# Antibody Fv variants against a tRNA-binding protein

The target is a tRNA-binding protein from the Terrabacteria group.

Target sequence: MGATSEDFQRLDIRVGKIVEVGELAQARKPSYRLTIDFGPLGRRRSVAAAKTNYGRDDLLNRQVVCVFNLPPRRVAGVLSEVLVLAATEADGTLRLLRPDTEAELGSQIT

Starting Fv, with heavy (H:) and light (L:) chains each numbered sequentially: VH: QVQLVQSGAEVKKPGASVKVSCKAFGYTFIDYIMHWVRQAPGQGLEWVGWINAKLGVTNYAQKFQGRVTMTRDTSISTAYMELSRLRSDDTAVYYCARQRFGSTALDIWGQGTMVTVSS VL: DIQMTQSPSSVSASVGDRVTIACRASESIPYSLNWYQQRPGKAPQLLIYAADYLESGVPSRFSGSGSGTDFTLTINSLQPEDFATYYCQQKPDGKVTFGGGTKLEIK

The two are predicted to dock like this:
């Protein structure tokens, strides 16, 4: 069963920039609490299991690619409004996605 | 119950090979990386390598390159470690251990398999 | 090659004592250090992950701390079941490295 072009078009995937990184002490996975700026679309909160591979300074001001239109979820008491996308390598390492050159915040992924 | 159950103890002569099995229960086997770690009598833990159960991709400690082969059979949720050209200093307990998803930690360990290499 | 140095290699202590075990990495890492407890004749068990997260079911007398190159495991008010060997572990560059272990013995 393959996805259709219409399936892909239902996802709203946007470029954002991490502007705040906070600790999330009660999460089951080593995670950060993030505030992500999407420019004209405003800011959103997220929780990402990036702590194993990224320090706070590696994340701050980094552009990321997020799914913008999933239902929000509560993770360890924090509302996660967008899903930060990552590649999962064969050894389990997560690698965050970003544009190859800085993009305008809020740009849609097509 | 999440658990790893390993094959029984082996006694081998130098130059032989040994193949240890590790059967997974209580979780989706292909979603996790399986590690092999050994411990010689009275010694610390020594990492041998890992296998990605979904992809079959492996990574071995340099010390074991060319002598170890890690495989798995996804239809029976079982990982294997084969060590060839055995020598007396390969005598150890061999553990399988699961890597926790999204982590570097080894959260579930098998009971261990004693491999004794003696002439 | 990243090396993990554990100290001390052994320590004698009494029930009720506070013990601190150190692990030093040869290169800086964020928070990816894990601690294991191994009782005699048993497989290791995960105790602490990501430097300071306690594994489910681990008593609160255990705590982890540190970042970068220097990490510690602290056991407050030792119990008889805590006499075991403790290992730190990292996974640098897709490979696993264990510390040499610290044997905690009853005094």
């Amino acid at each position: 069963m393959g996805a259709t072009s219409e399936d892909f078009q239902r996802l709203d995937i946007r470029v954002g920039k991490i502007v705040e990184v906070g600790e999330l002490a009660q999460a089951r996975k080593p995670s950060y609490r993030l505030t992500i700026d999407f420019g004209p679309l405003g800011r959103r909160r997220s929780v990402a299991a990036a702590k194993t591979n990224y320090g706070r300074d590696d994340l701050l001001n980094r552009q990321v690619v997020c799914v913008f239109n999933l239902p929000p979820r509560r993770v360890a008491g924090v509302l996660s409004e967008v899903l930060v996308l990552a590649a999962t390598e064969a050894d389990g390492t997560l690698r965050l996605l970003r544009p190859d050159t800085e993009a305008e915040l809020g740009s849609q992924i097509t | 119950q999440v658990q790893l159950v390993q094959s029984g103890a082996e006694v081998k002569k130098p130059g032989a090979s040994v193949k240890v099995s590790c059967k997974a229960f209580g979780y989706t086997f292909i979603d996790y990386i399986m590690h092999w770690v050994r411990q010689a009598p009275g010694q610390g833990l020594e990492w041998v390598g890992w296998i990605n159960a979904k992809l079959g991709v492996t990574n071995y400690a340099q010390k074991f390159q060319g002598r170890v082969t890690m495989t798995r059979d996804t239809s029976i949720s079982t990982a294997y470690m084969e060590l060839s050209r055995l020598r007396s200093d390969d005598t150890a307990v061999y553990y399988c251990a699961r890597q926790r998803f999204g982590s570097t930690a080894l959260d579930i360990w098998g009971q261990g398999t004693m491999v004794t290499v003696s002439s | 090659d990243i090396q993990m140095t554990q100290s001390p290699s052994s320590v004698s202590a009494s029930v009720g004592d506070r013990v601190t075990i150190a692990c030093r990495a040869s290169e800086s890492i964020p928070y990816s250090l894990n601690w294991y407890q191994q009782r005699p004749g048993k497989a290791p068990q995960l105790l602490i992950y990501a430097a300071d997260y306690l594994e489910s079911g681990v008593p609160s007398r255990f705590s982890g701390s540190g970042s970068g190159t220097d990490f510690t495991l602290t056991i407050n008010s030792l119990q008889p079941e805590d006499f075991a060997t403790y290992y730190c572990q990292q996974k640098p560059d897709g490979k696993v490295t264990f510390g040499g272990g610290t044997k905690l013995e009853i005094k």

Nothing here is measured in the laboratory; all structures and binding effects are computational predictions.

## Heavy-chain CDR-H1 and CDR-H2, and the light-chain loops

Step 1. With the starting Fv as the template, what does H:Val57Ile in CDR-H2 do?

Result: The mutation is predicted to be harmless but brings no gain, so the template stays. Isoleucine adds one carbon to a branched hydrophobic side chain. Neither version can be placed reliably on the target, leaving no contacts to compare.

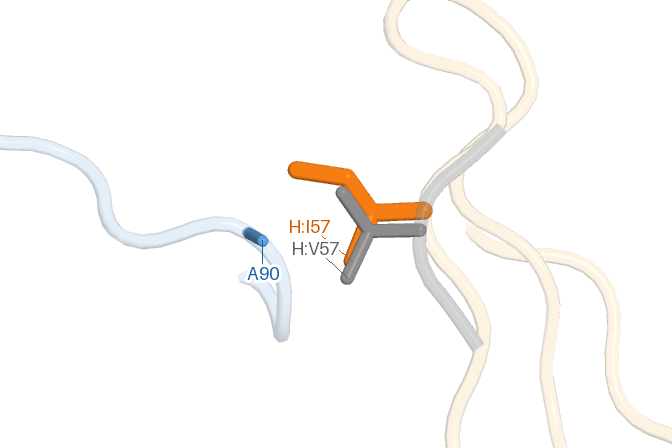
H:Val57Ile near target Ala90, with the old side chain in gray, the new one in orange and the target in blue. In every panel, a dashed line is a polar contact in that particular model; only those that persist from model to model count as bonds in the text.

Step 2. Does H:Ile33Leu in CDR-H1 make a difference?

Result: Predicted binding is about the same, and the template is unchanged. Leucine has the size and hydrophobicity of isoleucine with different branching. How the Fv sits on the target remains uncertain.

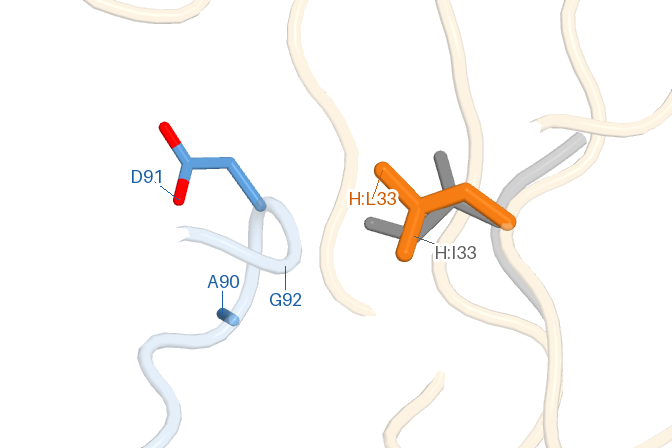
H:Ile33Leu with target Ala90, Asp91 and Gly92.

Step 3. How do H:Leu55Asn in CDR-H2 and L:Ser32Leu in CDR-L1 fare together?

Result: The pair underperforms in silico and is dropped. One site becomes polar, while the other trades a small hydroxyl side chain for hydrophobic bulk. No dependable contacts explain the loss, and either mutation could be responsible.

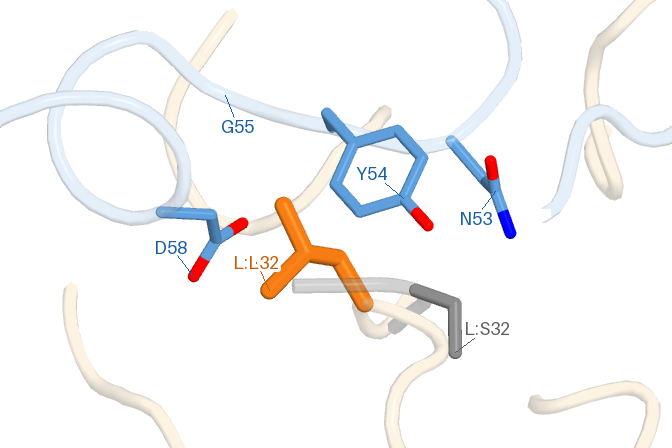
L:Ser32Leu with target Asn53, Tyr54, Gly55 and Asp58, the old binder overlaid on the new pose.

Step 4. What about H:Asn52Phe in CDR-H2 with L:Tyr53Gln in CDR-L2?

Result: This variant is expected to be a weaker binder, so the template stays. The heavy chain exchanges an amide for an aromatic ring and the light chain does the reverse. Their effects cannot be separated, and the binding geometry is unresolved.

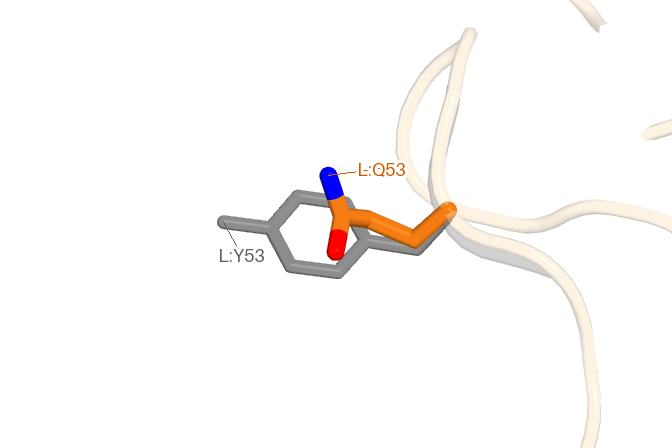
L:Tyr53Gln, with the old binder overlaid on the new pose and no target residue near enough to draw.

Step 5. What follows from L:Lys91Leu in CDR-L3?

Result: Predicted binding is weaker, and lysine is retained. Its positive charge or hydrogen bonding may matter, since leucine offers neither, but the placement is too uncertain to identify a partner.

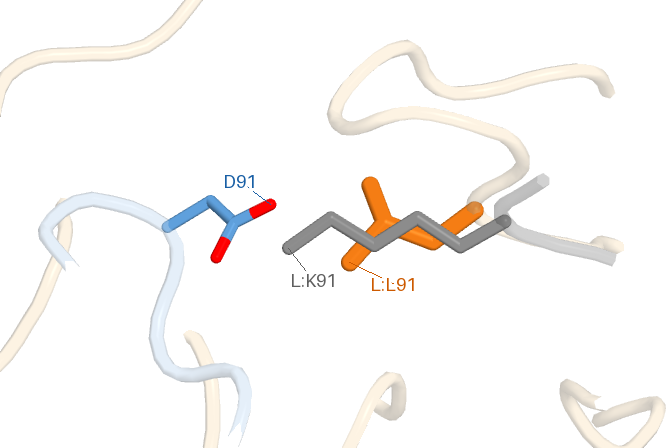
L:Lys91Leu beside target Asp91.

Step 6. How does the Fv respond to H:Trp50Met in CDR-H2?

Result: The mutation is predicted to be harmful and is set aside. Flexible methionine may be a poor substitute for the broad, rigid tryptophan ring, although neither model gives trustworthy contacts to confirm this.

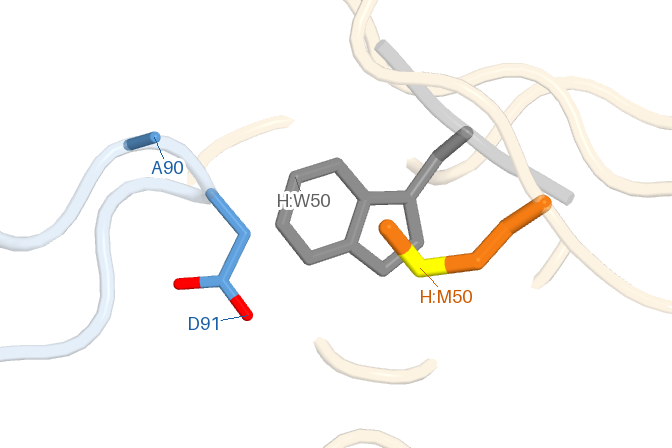
H:Trp50Met with target Ala90 and Asp91.

## The CDR-H3 tip and CDR-L1

Step 7. What happens with H:Phe101Ile in CDR-H3?

Result: The variant outperforms the template by a wide margin in silico and replaces it. The previously uncertain complex takes on a well-defined arrangement, with H:Ile101 resting against target Thr88 and Gly92. A smaller, branched side chain probably fits this strand surface better than a phenyl ring does.

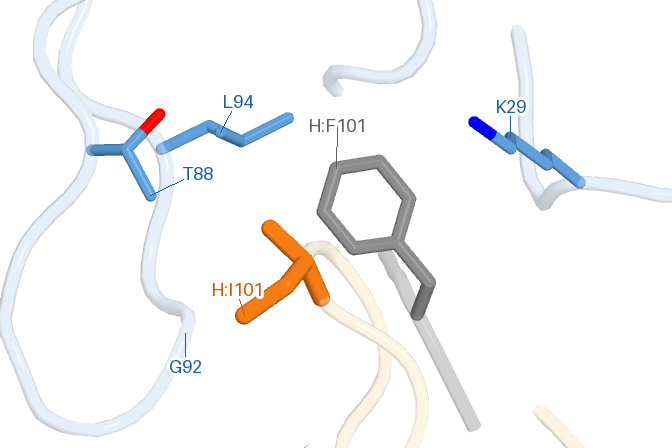
H:Phe101Ile among target Lys29, Thr88, Gly92 and Leu94.

Step 8. What is the effect of H:Ile101Phe in CDR-H3 plus L:Tyr31Phe in CDR-L1?

Result: Predicted binding is far weaker, and neither mutation is kept. In the template, H:Ile101 meets target Thr88 and Gly92, and L:Tyr31 lies against target Lys51. The variant no longer docks convincingly. Step 7 makes the returning H:Phe101 the likely cause, though losing the tyrosine hydroxyl may contribute.

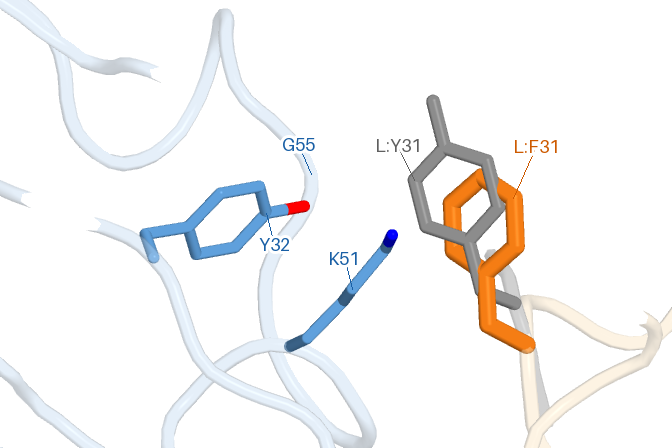
L:Tyr31Phe with target Tyr32, Lys51 and Gly55.

Step 9. How does L:Tyr31His in CDR-L1 perform alone?

Result: It underperforms in silico, so tyrosine stays. Histidine still lies against target Lys51 and adds hydrogen bonds to target Tyr32 and the backbone of target Lys51 and Tyr54. Further contacts appear elsewhere, but target Gly92 loses both its packing with H:Ile101 and its backbone hydrogen bond with H:Gly102. That loss at CDR-H3 may outweigh the new bonds.

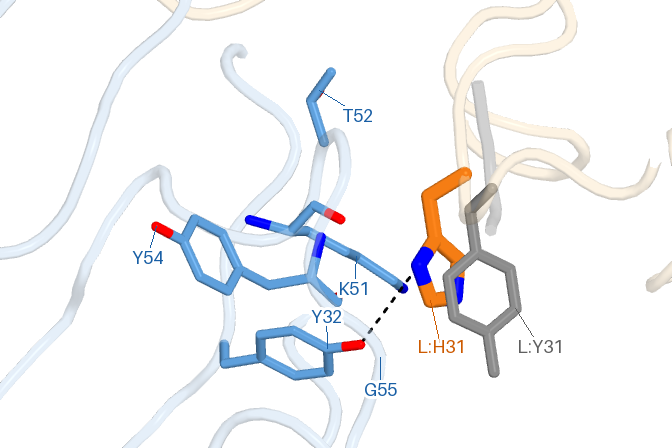
L:Tyr31His with target Tyr32, Lys51, Thr52, Tyr54 and Gly55.

Step 10. What do H:Ser103Asn in CDR-H3 and L:Tyr31Asn in CDR-L1 do jointly?

Result: The combination is predicted to be harmful and is not carried forward. H:Ser103 only grazes target Thr52, and asparagine there merely brushes target Pro30 and Thr52. L:Asn31 keeps the contact with target Lys51 and hydrogen-bonds to target Tyr32. As in step 9, H:Ile101 and H:Gly102 lose their hold on target Gly92, which suggests a shared cause.

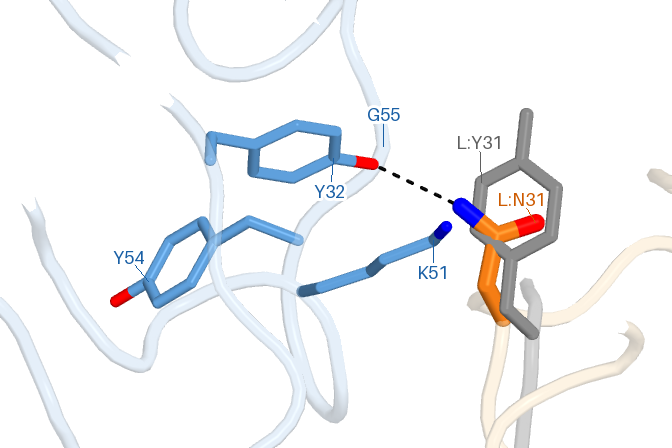
L:Tyr31Asn with target Tyr32, Lys51, Tyr54 and Gly55.

## CDR-H2 and CDR-L2 at target Ala90 and Pro30

Step 11. What does H:Asn52Gln in CDR-H2 change?

Result: The variant is expected to be a far weaker binder, and the template stands. H:Asn52 hydrogen-bonds to the backbone of target Ala90, whereas with glutamine the Fv has no reliable placement. The same amide reaches one carbon farther, so this site seems to demand a precise length.

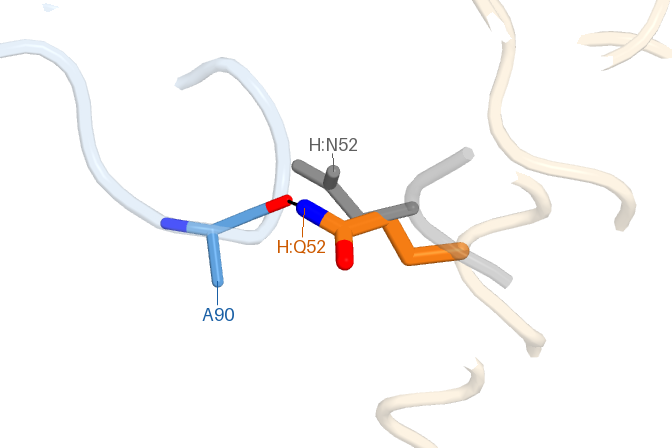
H:Asn52Gln beside target Ala90.

Step 12. How does H:Leu55Tyr in CDR-H2 combine with L:Ala50Gln in CDR-L2?

Result: Predicted binding is much weaker, and both mutations are discarded. In the template, H:Leu55 touches target Ala90 and L:Ala50 sits against target Pro30. The variant lacks a well-defined binding mode. Both replacements are larger and more polar, so crowding at either site is plausible.

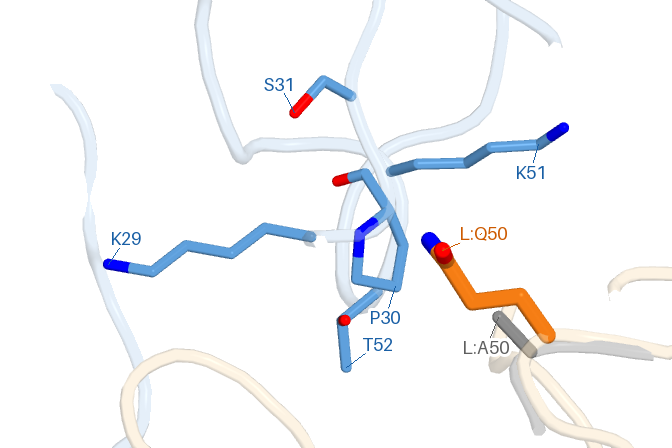
L:Ala50Gln with target Lys29, Pro30, Ser31, Lys51 and Thr52, the variant overlaid on the earlier design's pose.

## Around target Lys29, Thr52 and Asp91

Step 13. What comes of reversing a CDR-H3 charge with H:Arg100Asp?

Result: The mutation is predicted to be helpful and enters the template. Arginine makes no consistent target contact, whereas aspartate forms a salt bridge with target Lys29. An acidic side chain probably suits this loop, where target Arg28 adds further positive charge.

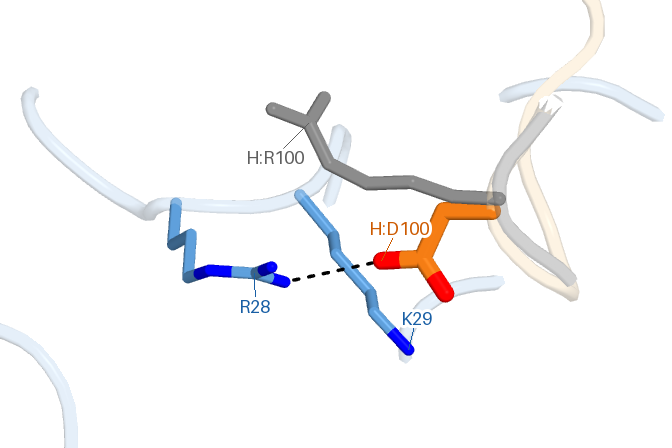
H:Arg100Asp with target Arg28 and Lys29.

Step 14. How does H:Ser103Asn in CDR-H3 fare by itself?

Result: Predicted binding is stronger, and the variant becomes the template. Where serine only skims target Thr52, asparagine settles against target Pro30. H:Asp107 gains a salt bridge with target Arg28, H:Ile101 reaches target Leu94, and L:Tyr53 meets target Ala27, although L:Tyr49 loses its hydrogen bond to the backbone of target Arg28. The loss in step 10 may therefore reflect L:Tyr31Asn or the different template.

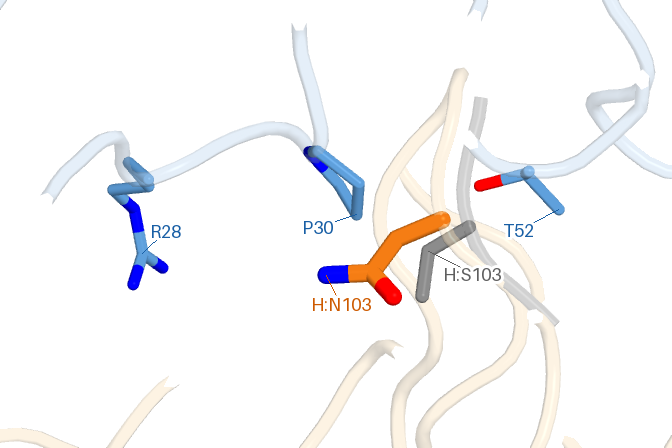
H:Ser103Asn with target Arg28, Pro30 and Thr52.

Step 15. What happens when CDR-L1 takes both L:Pro30Val and L:Tyr31His?

Result: The pair outperforms the template in silico, and both mutations are kept. Proline makes only glancing contact along target residues Thr52 to Gly55, while valine nestles against target Asn53 and Tyr54. Histidine retains tyrosine's contact with target Lys51, hydrogen-bonds to that residue's backbone, and adds packing and a backbone-to-backbone bond with target Thr52. At target Asp91, a hydrogen bond from the L:Gly94 backbone appears as packing by L:Lys91 disappears.

Because histidine alone underperforms in step 9, its value seems to depend on context, perhaps the neighboring valine or the altered CDR-H3.

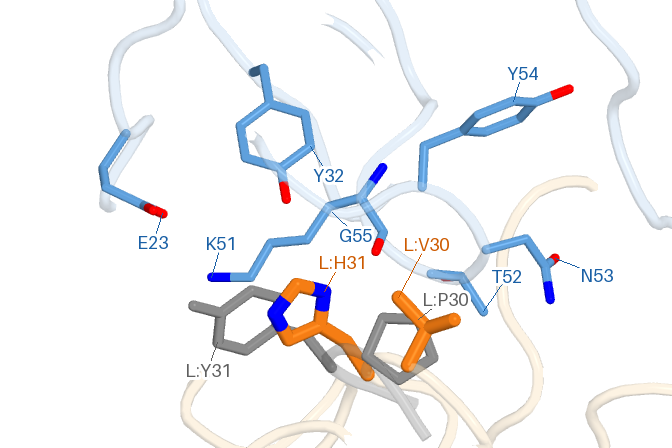
L:Pro30Val and L:Tyr31His with target Glu23, Tyr32 and Lys51 through Gly55.

Step 16. What do H:Ile101Leu in CDR-H3 and L:Tyr53Lys in CDR-L2 do together?

Result: A far weaker binder is expected, so the template stays. Leucine keeps the contact with target Gly92, but its backbone lacks isoleucine's hydrogen bond to target Lys29. The salt bridge between H:Asp100 and that lysine also disappears.

L:Tyr53 lies against target Ala27, Pro30 and Lys51 and hydrogen-bonds to the backbone of target Leu24 and Ser31. Lysine bonds to the backbone of target Leu24 and Ala25 but supplies none of that packing, and it brings positive charge to a basic region. New contacts between L:Tyr49 and target Arg28 apparently do not compensate. Either mutation could drive the decline.

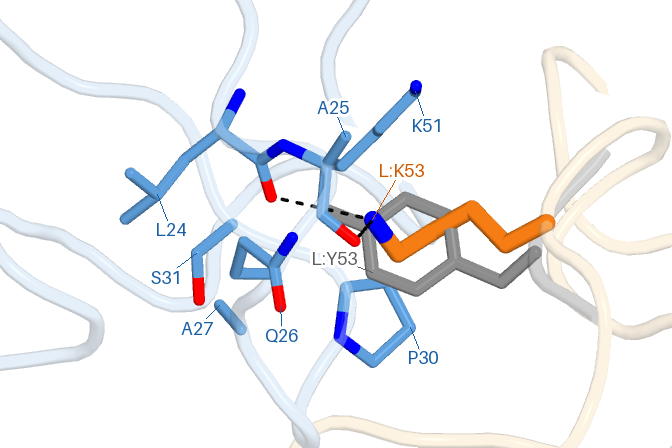
L:Tyr53Lys with target Leu24 through Ala27, Pro30, Ser31 and Lys51.

Step 17. How do H:Ile33Val in CDR-H1, H:Thr104Ser in CDR-H3 and L:Pro92Lys in CDR-L3 perform as a set?

Result: Together they are predicted to be helpful, and all three join the template. Their own contacts do not explain the gain. Like their predecessors, H:Val33 rests on target Asp91, H:Ser104 brushes target Thr52, and L:Lys92 has no lasting partner on the target.

New hydrogen bonds instead join the H:Gly102 backbone to target Thr52, H:Asn103 to the backbone of target Arg28, and the backbones of L:Ser32 and target Thr52. The loops may be seated better, but no single mutation can take the credit.

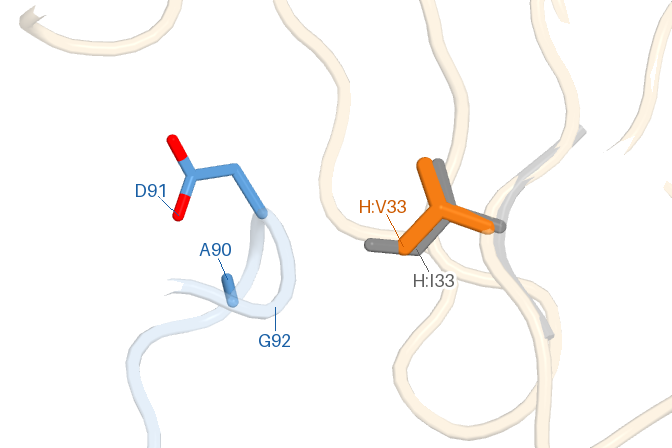
H:Ile33Val with target Ala90, Asp91 and Gly92.

## The interface as a whole

The step 17 variant is the best overall, with far stronger predicted binding than the starting Fv. It carries H:Ile33Val, H:Arg100Asp, H:Phe101Ile, H:Ser103Asn, H:Thr104Ser, L:Pro30Val, L:Tyr31His and L:Pro92Lys.

Final sequence: VH: QVQLVQSGAEVKKPGASVKVSCKAFGYTFIDYVMHWVRQAPGQGLEWVGWINAKLGVTNYAQKFQGRVTMTRDTSISTAYMELSRLRSDDTAVYYCARQDIGNSALDIWGQGTMVTVSS VL: DIQMTQSPSSVSASVGDRVTIACRASESIVHSLNWYQQRPGKAPQLLIYAADYLESGVPSRFSGSGSGTDFTLTINSLQPEDFATYYCQQKKDGKVTFGGGTKLEIK

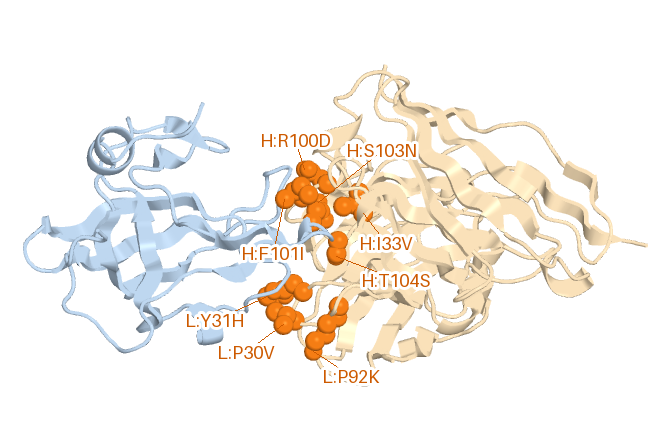
The final complex, with the target in pale blue, the binder in pale orange and side chains that differ from the start as orange spheres.

Around target Thr88 to Leu94, the predictions favor a compact, branched hydrophobic residue, H:Ile101, with the H:Gly102 backbone bonded to target Gly92. They also favor the broad ring of H:Trp50 over target Ala90 and Asp91, the short amide of H:Asn52 at the backbone of target Ala90, and positive charge at L:Lys91. In the final model, this lysine forms a salt bridge with target Asp91 and a hydrogen bond to target Thr93.

At the basic loop holding target Arg28, Lys29 and Pro30, the preferred partners are an acid at H:Asp100 and an amide at H:Asn103. Small L:Ala50 and aromatic L:Tyr53 also appear to suit it, though both are varied only in pairs. Along target Lys51 to Tyr54, the predictions favor L:Val30 and L:His31 together, combining packing with hydrogen bonds to the target backbone.

The predictions argue against phenylalanine in place of H:Ile101, arginine in place of H:Asp100, a longer amide at H:Asn52, and aliphatic substitutes such as methionine for H:Trp50 or leucine for L:Lys91. They also disfavor gaining CDR-L1 hydrogen bonds at the cost of the CDR-H3 contacts with target Gly92.